Antibody side chains against an NfeD-like C-terminal domain

This site, on an NfeD-like C-terminal domain-containing protein from Lactobacillaceae, posed a problem of mixed chemistry. Its strands and adjoining loops placed valines and isoleucines beside arginines, acidic groups and exposed backbone, so an antibody had to cover greasy surface while accommodating polar atoms that would otherwise face water. All the structures here were computed, and each reported effect reflects a prediction about the interface rather than a measurement.

Target sequence: MNAYIVSILEAAEDNINFEHRQFVGRVIPGKQILIDSGLVSVSGIYYRYLIDDNAKVDKHADYTVIEANGNILTLRKIKE

Starting antibody Fv: VH: DVQLQESGPGLVKPSQSLSLTCSVTGYSISGNLPWNWIRQFPGNKLEWMGYIFLKGYTNYNPSLKNRVSITRDTSKNQFFLKLNSVTAEDTARYYCTRQYHGFDYWGQGTLVTVSA VL: DIVMTQSQKFMSTSVGDRVSITCKASQNIYTQLAWYQQKPGQSPKLLIYSADNRYTGVPDRFTGSGSGTDFTLTINNMKSEDLADYFCQQSENNPLTFGAGTKLELK

Structure prediction before any mutation:
């Protein structure tokens, strides 16, 4: 719980500096998506996520961050 | 087999604009991966210039922010670099690249010389 | 900007040697580090991404290691085709930045 709360607070602070952190366009391995907790791990920091088409997470695929607002990263699966 | 190829004038006069085209085959530039311009100076120094991504979002190296623009034509699967007010210090080999986990596909690069 | 330092500009080596090229980031970049090989007249080629993942088709004699600020590219059983320039590059923060490169040369 403490790590989760700290991660949310850090994500909120990082939103102010979003242009300097390369979130939009970053490729995230599906294995970093923690489905049970509704979080995604990016550089050791946890953010909330949305899948842009509401499809099930494929932990064997890669995703791109297509939008980041506050502590929420919108992810889109990269098609082969 | 993704392929990228740069094209454009190899000689540009100081104070003019440098304009380059990257033609991409084997993958759509309208997808959800960033498409980048990187240049390499004499002496081998590499400098990231910026990218274009999804719906036209761009991000530029702050050192070039006021001089650089990256645009695209998704119907031709091409993206473009424009660099304004060039000087001899802009002489470099210019590459277009795709960004996945890293810059995994590069064009051959095109040498641009800025000289009077 | 994050400065990427490759302290060894040149390294002399022999075929069969084990070679280690270092790269240091000016701040924590976690594992957001890639290595590229560039031969004369060619564009850079991706070797390693995310610090220790070999890109498709890269021989297993190339290994990457490190995290945080200190990173290493190791070439085991050096071959003549491995003579090239090697660059590290960080992708944690914009602007994306490269090291100045390390050139491998024969003794």
């Amino acid at each position: 719980m403490n790590a989760y709360i700290v991660s949310i607070l850090e994500a909120a602070e990082d939103n102010i500096n979003f242009e300097h952190r390369q979130f939009v366009g970053r490729v995230i391995p599906g294995k970093q998506i923690l489905i049970d907790s509704g979080l995604v791990s990016v550089s050791g920091i946890y953010y909330r996520y949305l899948i842009d088409d509401n499809a099930k997470v494929d932990k064997h695929a890669d995703y791109t961050v297509i939008e980041a607002n506050g502590n929420i990263l919108t992810l889109r699966k990269i098609k082969e | 087999d993704v392929q990228l190829q740069e094209s454009g004038p190899g000689l540009v006069k100081p104070s003019q604009s440098l304009s380059l085209t990257c033609s991409v085959t084997g993958y759509s530039i309208s997808g959800n991966l960033p498409w980048n311009w990187i240049r390499q100076f004499p002496g081998n120094k590499l400098e990231w210039m910026g990218y274009i991504f999804l719906k036209g979002y761009t991000n530029y190296n702050p050192s070039l922010k006021n001089r650089v623009s990256i645009t695209r034509d998704t119907s031709k699967n091409q993206f473009f670099l424009k660099l304004n007010s060039v000087t001899a210090e802009d002489t470099a080999r210019y590459y277009c690249t795709r960004q996945y986990h890293g810059f995994d596909y590069w064009g051959q690069g095109t040498l641009v010389t800025v000289s009077a | 900007d994050i400065v990427m330092t490759q302290s060894q500009k040149f390294m002399s080596t022999s075929v069969g040697d084990r070679v280690s090229i270092t790269c240091k980031a000016s701040q924590n970049i976690y594992t957001q580090l890639a290595w590229y090989q560039q031969k004369p007249g060619q564009s850079p080629k991706l070797l390693i991404y995310s610090a220790d993942n070999r890109y498709t088709g890269v021989p297993d004699r190339f290994t990457g290691s490190g995290s945080g600020t200190d990173f290493t590219l190791t070439i085991n059983n050096m071959k003549s085709e491995d003579l090239a320039d090697y660059f590290c590059q960080q992708s944690e923060n914009n602007p994306l930045t490269f090291g100045a490169g390390t050139k491998l040369e024969l003794k």

Numbering is sequential along each chain, with antibody residues marked VH or VL. In the starting model, VH N32 and VH F53 met the target around T64, while VH Y100 and VH H101 faced target D62 and VL E92 reached target R26. Each trial was made on the best design so far, called the template, and compared with it.

In trial 1, VH K55Y was predicted to outperform the template. The lysine, in CDR-H2, had made no consistent contact, whereas the tyrosine hydrogen bonded to target R76. A hydroxyl can accept a hydrogen bond from an arginine, which a positively charged lysine would tend to avoid, and that probably explains the gain. The replacement was carried forward.

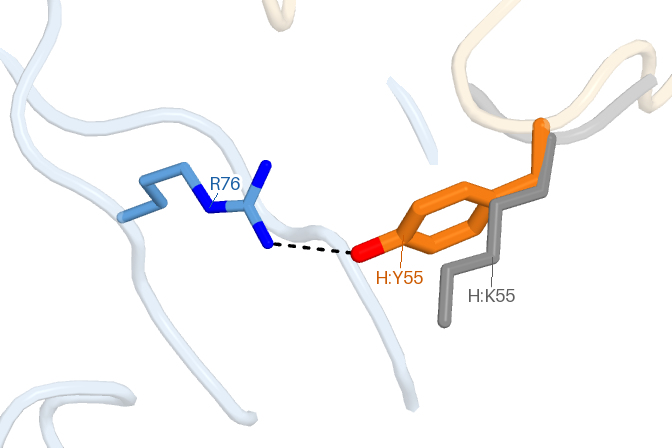
VH K55Y beside target R76, with the old side chain in gray, the new one in orange and the target in blue. These views use one predicted model apiece and draw its polar contacts as dashes; the text goes by what most predictions agree on, which may be fewer bonds.

Once VH N32E/H101R was in place in trial 2, predicted binding was looser, and the pair was dropped. In CDR-H1, asparagine had hydrogen bonded to target T64 and the backbone of target R76. Glutamate kept the main-chain bond to T64 but gave up those side-chain bonds, reaching the backbone of target K79, which VH Y27 released. In CDR-H3, arginine turned the histidine's hydrogen bond with target D62 into a salt bridge. Losing the asparagine's bonds seemed the likelier cost, although the two effects could not be separated.

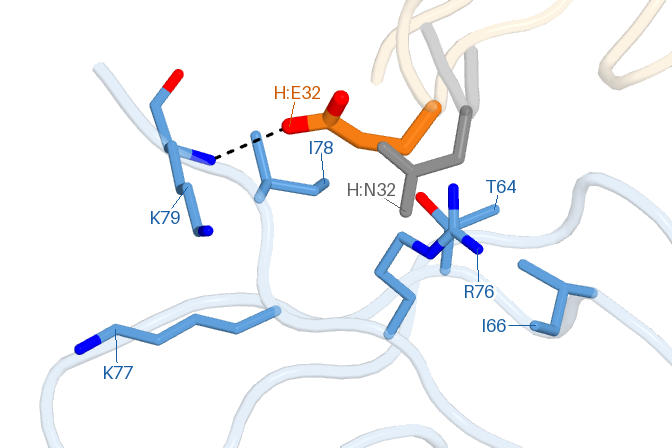
VH N32E with target T64, I66 and R76 to K79.

The variant in trial 3, VH P34L/VL N93G, showed poorer predicted binding and was set aside. Leucine in CDR-H1 rested on target G25 as proline had, and glycine in CDR-L3 only brushed target Q22, like the asparagine before it. Next door, however, VL E92 lost its backbone hydrogen bond to target R26. Glycine may have loosened that loop, though a cost from the leucine could not be excluded.

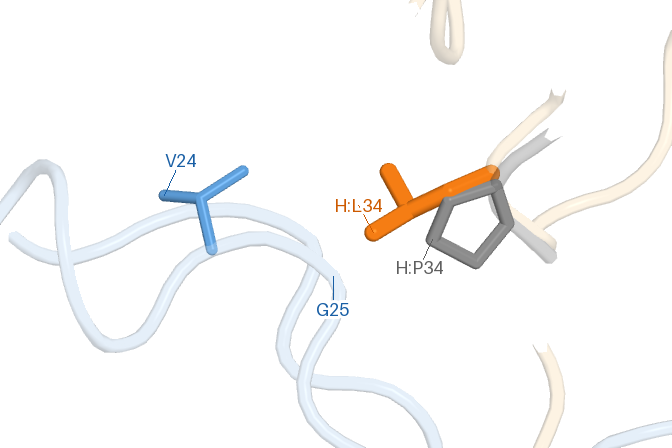
VH P34L with target V24 and G25.

Trial 4 assessed VH Q99M, which was predicted to perform about like the template. Neither glutamine nor methionine at this CDR-H3 position engaged the target consistently, so the change in polarity apparently had little to act on. The template kept its glutamine.

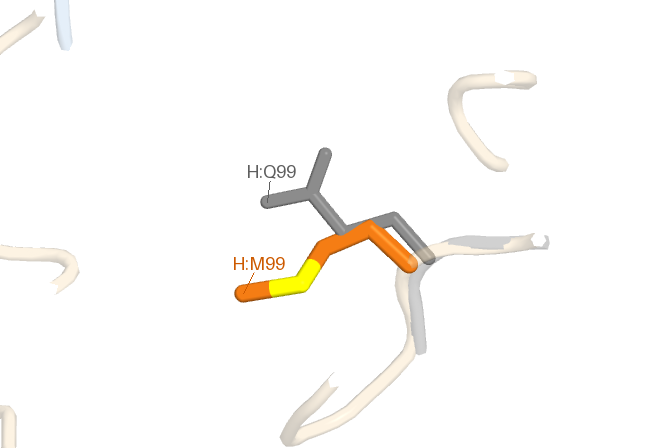
VH Q99M, with no target residue near enough to be drawn.

With VH L33V/VL S91Y in trial 5, the antibody was expected to bind more loosely. The CDR-H1 leucine had lain against target I78, but the shorter valine only grazed I78 and T64, and VH Y27 lost its bond to the backbone of target K79. In CDR-L3, the tyrosine's backbone hydrogen bonded to target R26, which serine had scarcely reached. That bond perhaps failed to repay the lost hydrophobic contact, and neither replacement was kept.

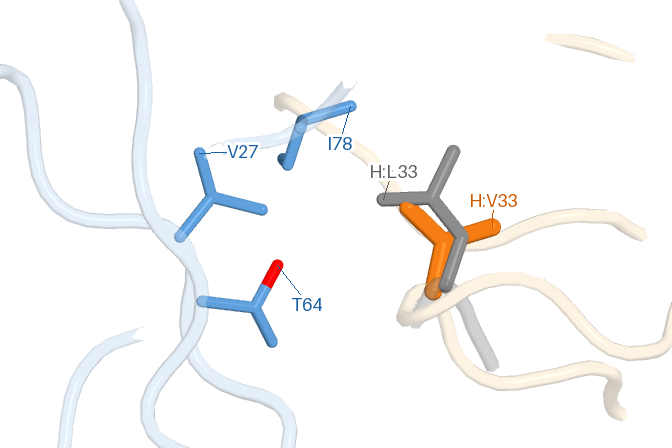
VH L33V with target V27, T64 and I78.

In trial 6, the VH Y27H/F53L variant showed far poorer predicted binding. The CDR-H2 phenylalanine had spread across target V24, G25, T64 and I66, a patch suited to a broad, flat ring, and leucine made only glancing contact in that area. Histidine in CDR-H1 lost the tyrosine's bond to the backbone of target K79. VH N32 also lost a bond to target T64, although new bonds appeared to target K77 and R26. Removing the phenyl ring was a plausible main cause, but it was not tested alone. The template stood.

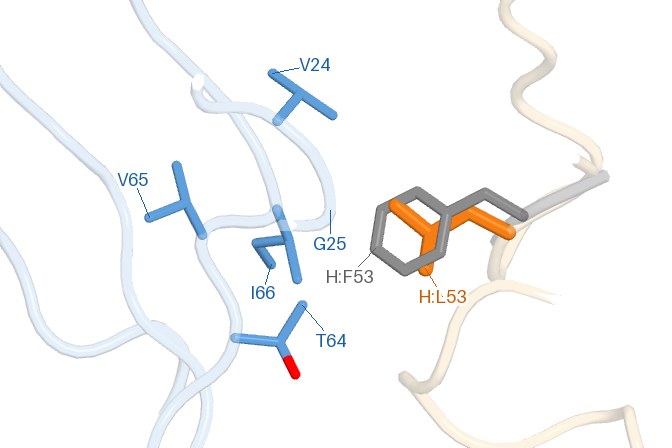
VH F53L with target V24, G25, T64, V65 and I66.

Trial 7 examined VH N32L/VL N93T, which was computed to underperform the template and was discarded. Leucine is close to asparagine in shape, and it preserved the main-chain bond to target T64 while leaning on target R76 and I78, but it could not supply the amide's hydrogen bonds. VH L33 also came away from target I78, and VH Y27 from target K79. The threonine remained at the fringe of target Q22, so the visible damage lay around CDR-H1.

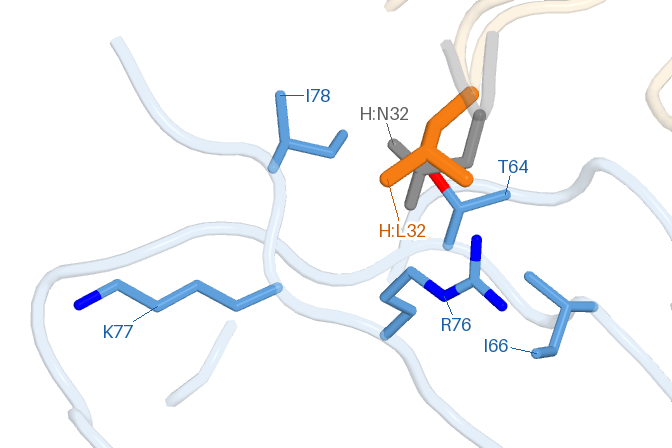
VH N32L with target T64, I66 and R76 to I78.

Once VL E92N was introduced in trial 8, predicted binding became far looser. This CDR-L3 glutamate had formed a salt bridge and a backbone hydrogen bond with target R26, as well as a hydrogen bond with target S43. The variant could not be placed reliably on the target, so its contacts were unknown. Asparagine is both neutral and shorter, suggesting that the charge, the reach or both mattered. Glutamate stayed.

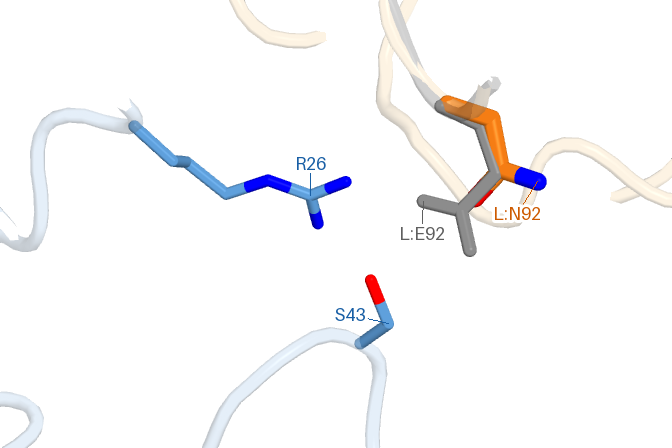
VL E92N, laid onto the earlier design's pose, with target R26 and S43.

The VH N32Y variant of trial 9 showed poorer modelled binding and was not retained. Tyrosine lay against target T64, I66 and R76 and hydrogen bonded to R76. In exchange, the asparagine's side-chain bonds to T64 and the R76 backbone disappeared, and VH Y55 lost its own bond to that arginine. This single replacement suggested that a small, well-placed amide was worth more here than a large ring competing with another antibody residue.

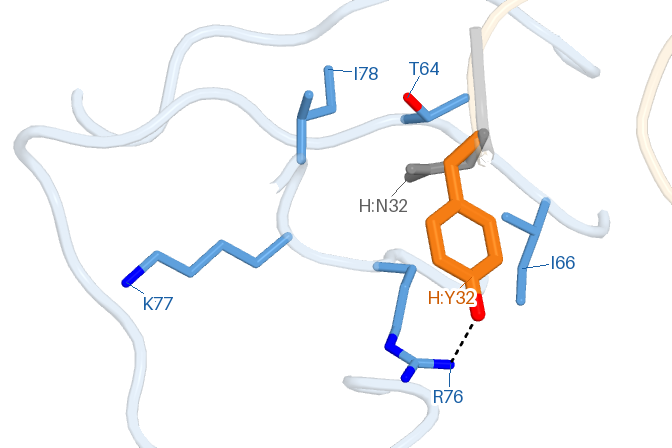
VH N32Y with target T64, I66 and R76 to I78.

In trial 10, VH Y55F/Y100H was predicted to fall short of the template. Without its hydroxyl, VH F55 could not hydrogen bond to target R76 and hardly met it. Histidine in CDR-H3 preserved the tyrosine's bond to target D62 and its contact with target I78, and also lay against target V27. The missing hydroxyl was the more obvious loss, in keeping with trial 1, though the smaller ring could have contributed. Both tyrosines remained.

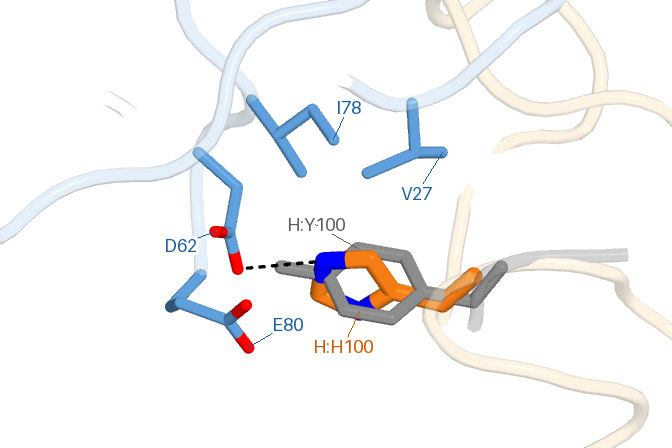
VH Y100H with target V27, D62, I78 and E80.

With VH N32Y/Y100V in trial 11, the antibody was expected to bind far more loosely, and the pair was rejected. No dependable arrangement of the complex emerged. VH N32Y alone had been less damaging, which implicated the valine, at least in this combination. A short, branched hydrocarbon could not reproduce the tyrosine's hydrogen bond to target D62 and might struggle to reach target I78.

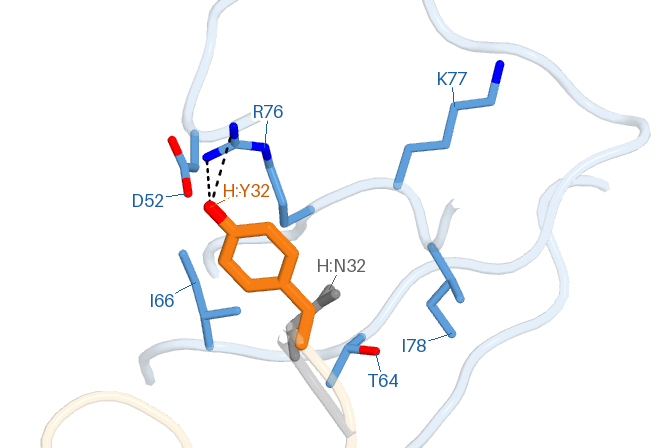
VH N32Y with target D52, T64, I66 and R76 to I78.

The variant in trial 12, VH Y100D/H101R, showed far poorer predicted binding. Both original residues had hydrogen bonded to target D62, but the new complex was too uncertain for its contacts to be read. Aspartate removed the aromatic surface and would have brought a negative charge toward D62. That made it the stronger suspect, since the arginine had paired with D62 in trial 2, although neither was tested alone. The template was unchanged.

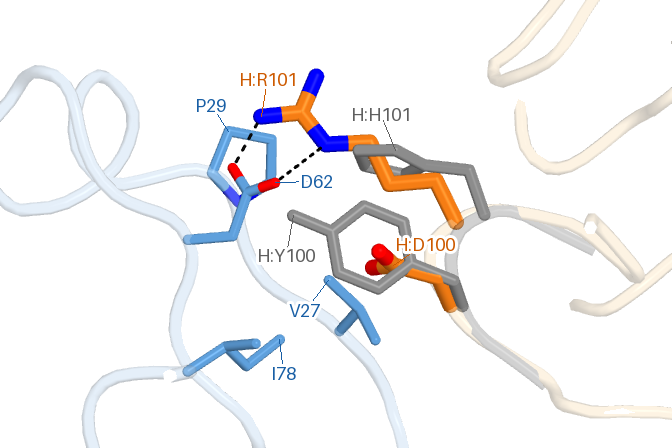
VH Y100D/H101R with target V27, P29, D62 and I78.

Trial 13 assessed VH P34T/VL N93L, and the antibody was predicted to outperform the template. Threonine touched target G25 more lightly than proline had, while leucine, like asparagine, only skimmed target Q22. These contacts did not explain the gain. A change in loop conformation was possible, but simply removing proline was no recipe, given that different replacements at the same two positions had fared worse in trial 3. Both were carried forward, with the credit undivided.

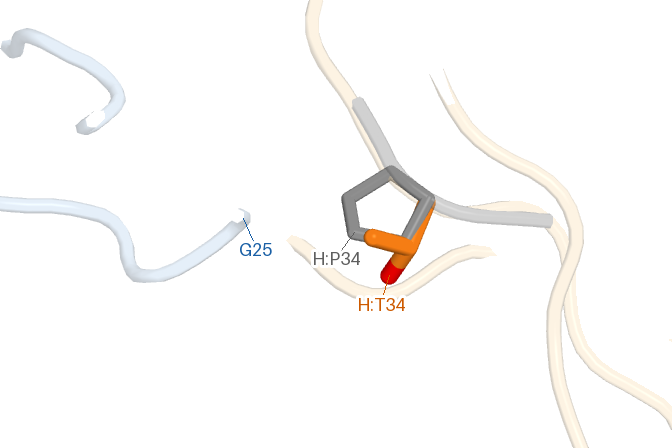
VH P34T with target G25.

Once VH Y100E was made in trial 14, computed binding was far looser. Tyrosine had covered target V27, D62 and I78 while hydrogen bonding to D62. Glutamate kept the contact with V27 but set its carboxylate close to that of D62. Repulsion and lost packing probably outweighed the new contacts of VL L93 and VL N94 with target Q22, and the replacement was dropped.

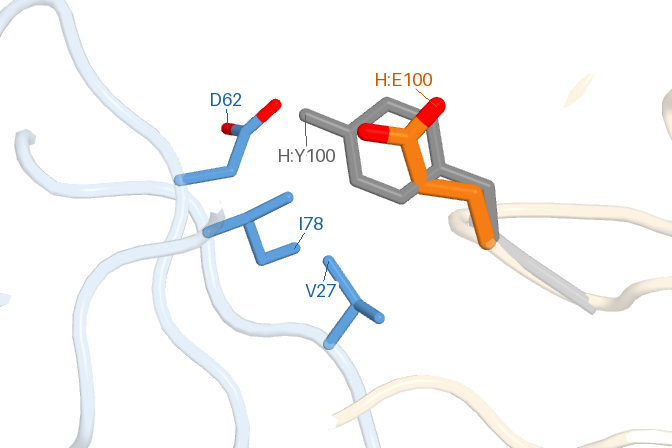
VH Y100E with target V27, D62 and I78.

The VH Y100R variant of trial 15 showed essentially unchanged predicted binding. Arginine's long side chain maintained contact with target V27 and I78, and its tip formed salt bridges with target D62 and E80. It seemed to do the tyrosine's job by other means, perhaps without net gain because charged groups are costly to strip of water. The template kept tyrosine.

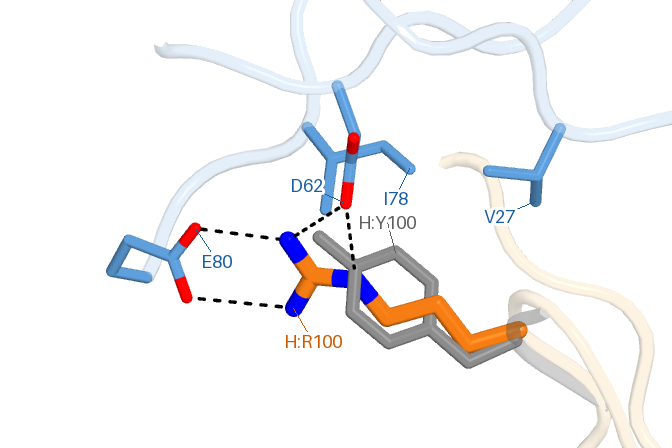
VH Y100R with target V27, D62, I78 and E80.

In trial 16, VL Y30R was predicted to underperform the template. The CDR-L1 tyrosine had rested on target S43. Arginine contacted target S43 and G44 and hydrogen bonded to the S43 backbone, while VH Y57 gained contact with target V24 and VL N94 bonded to target Q22. The added contacts did not account for the decline, though a positive charge may have been less welcome there than a ring. Tyrosine was retained.

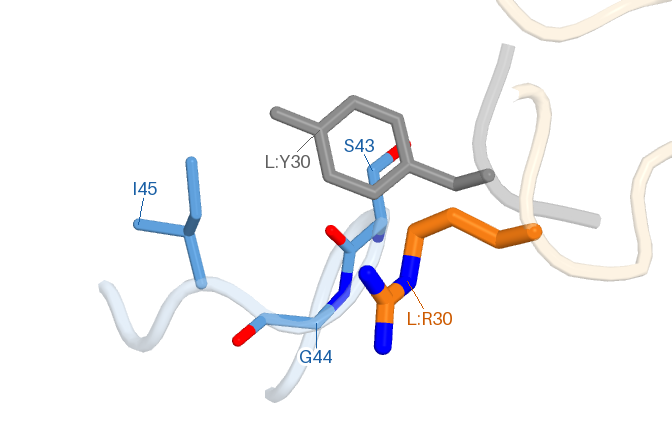
VL Y30R with target S43, G44 and I45.

The best design overall came from trial 13 and carried VH P34T/K55Y with VL N93L. Its predicted binding was far better than that of the starting antibody, and its interface was modelled with moderate confidence.

Final antibody Fv: VH: DVQLQESGPGLVKPSQSLSLTCSVTGYSISGNLTWNWIRQFPGNKLEWMGYIFLYGYTNYNPSLKNRVSITRDTSKNQFFLKLNSVTAEDTARYYCTRQYHGFDYWGQGTLVTVSA VL: DIVMTQSQKFMSTSVGDRVSITCKASQNIYTQLAWYQQKPGQSPKLLIYSADNRYTGVPDRFTGSGSGTDFTLTINNMKSEDLADYFCQQSELNPLTFGAGTKLELK

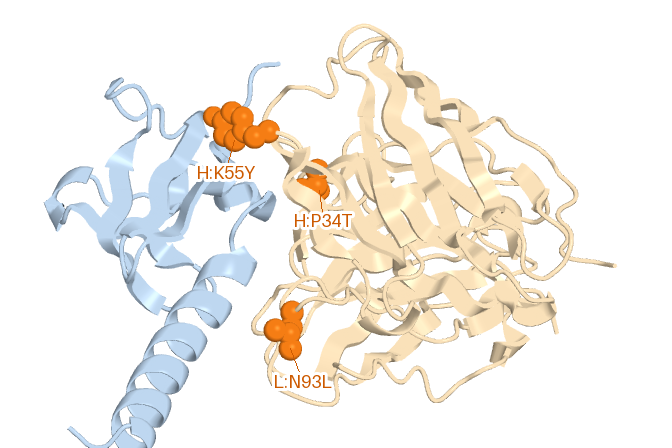
The whole final complex, with the target in pale blue, the antibody in pale orange and the side chains of VH P34T/K55Y and VL N93L as orange spheres.

Taken together, the predictions favored hydrophobic cover interleaved with precisely placed polar groups. They preferred a small amide at VH 32 for target T64 and the R76 backbone, a tyrosine at VH 55 for target R76, and a glutamate at VL 92 for target R26 and S43. VH 100 did best with a side chain that could span target V27 and I78 and donate a hydrogen bond to target D62, either tyrosine or arginine. Paired replacements gave more tentative support to phenylalanine at VH 53, leucine at VH 33, and threonine at VH 34 together with leucine at VL 93. The predictions argued against putting an acid opposite target D62, neutralizing the partner of target R26, shrinking the side chains over the hydrophobic patches, or trading an established hydrogen bond for extra bulk.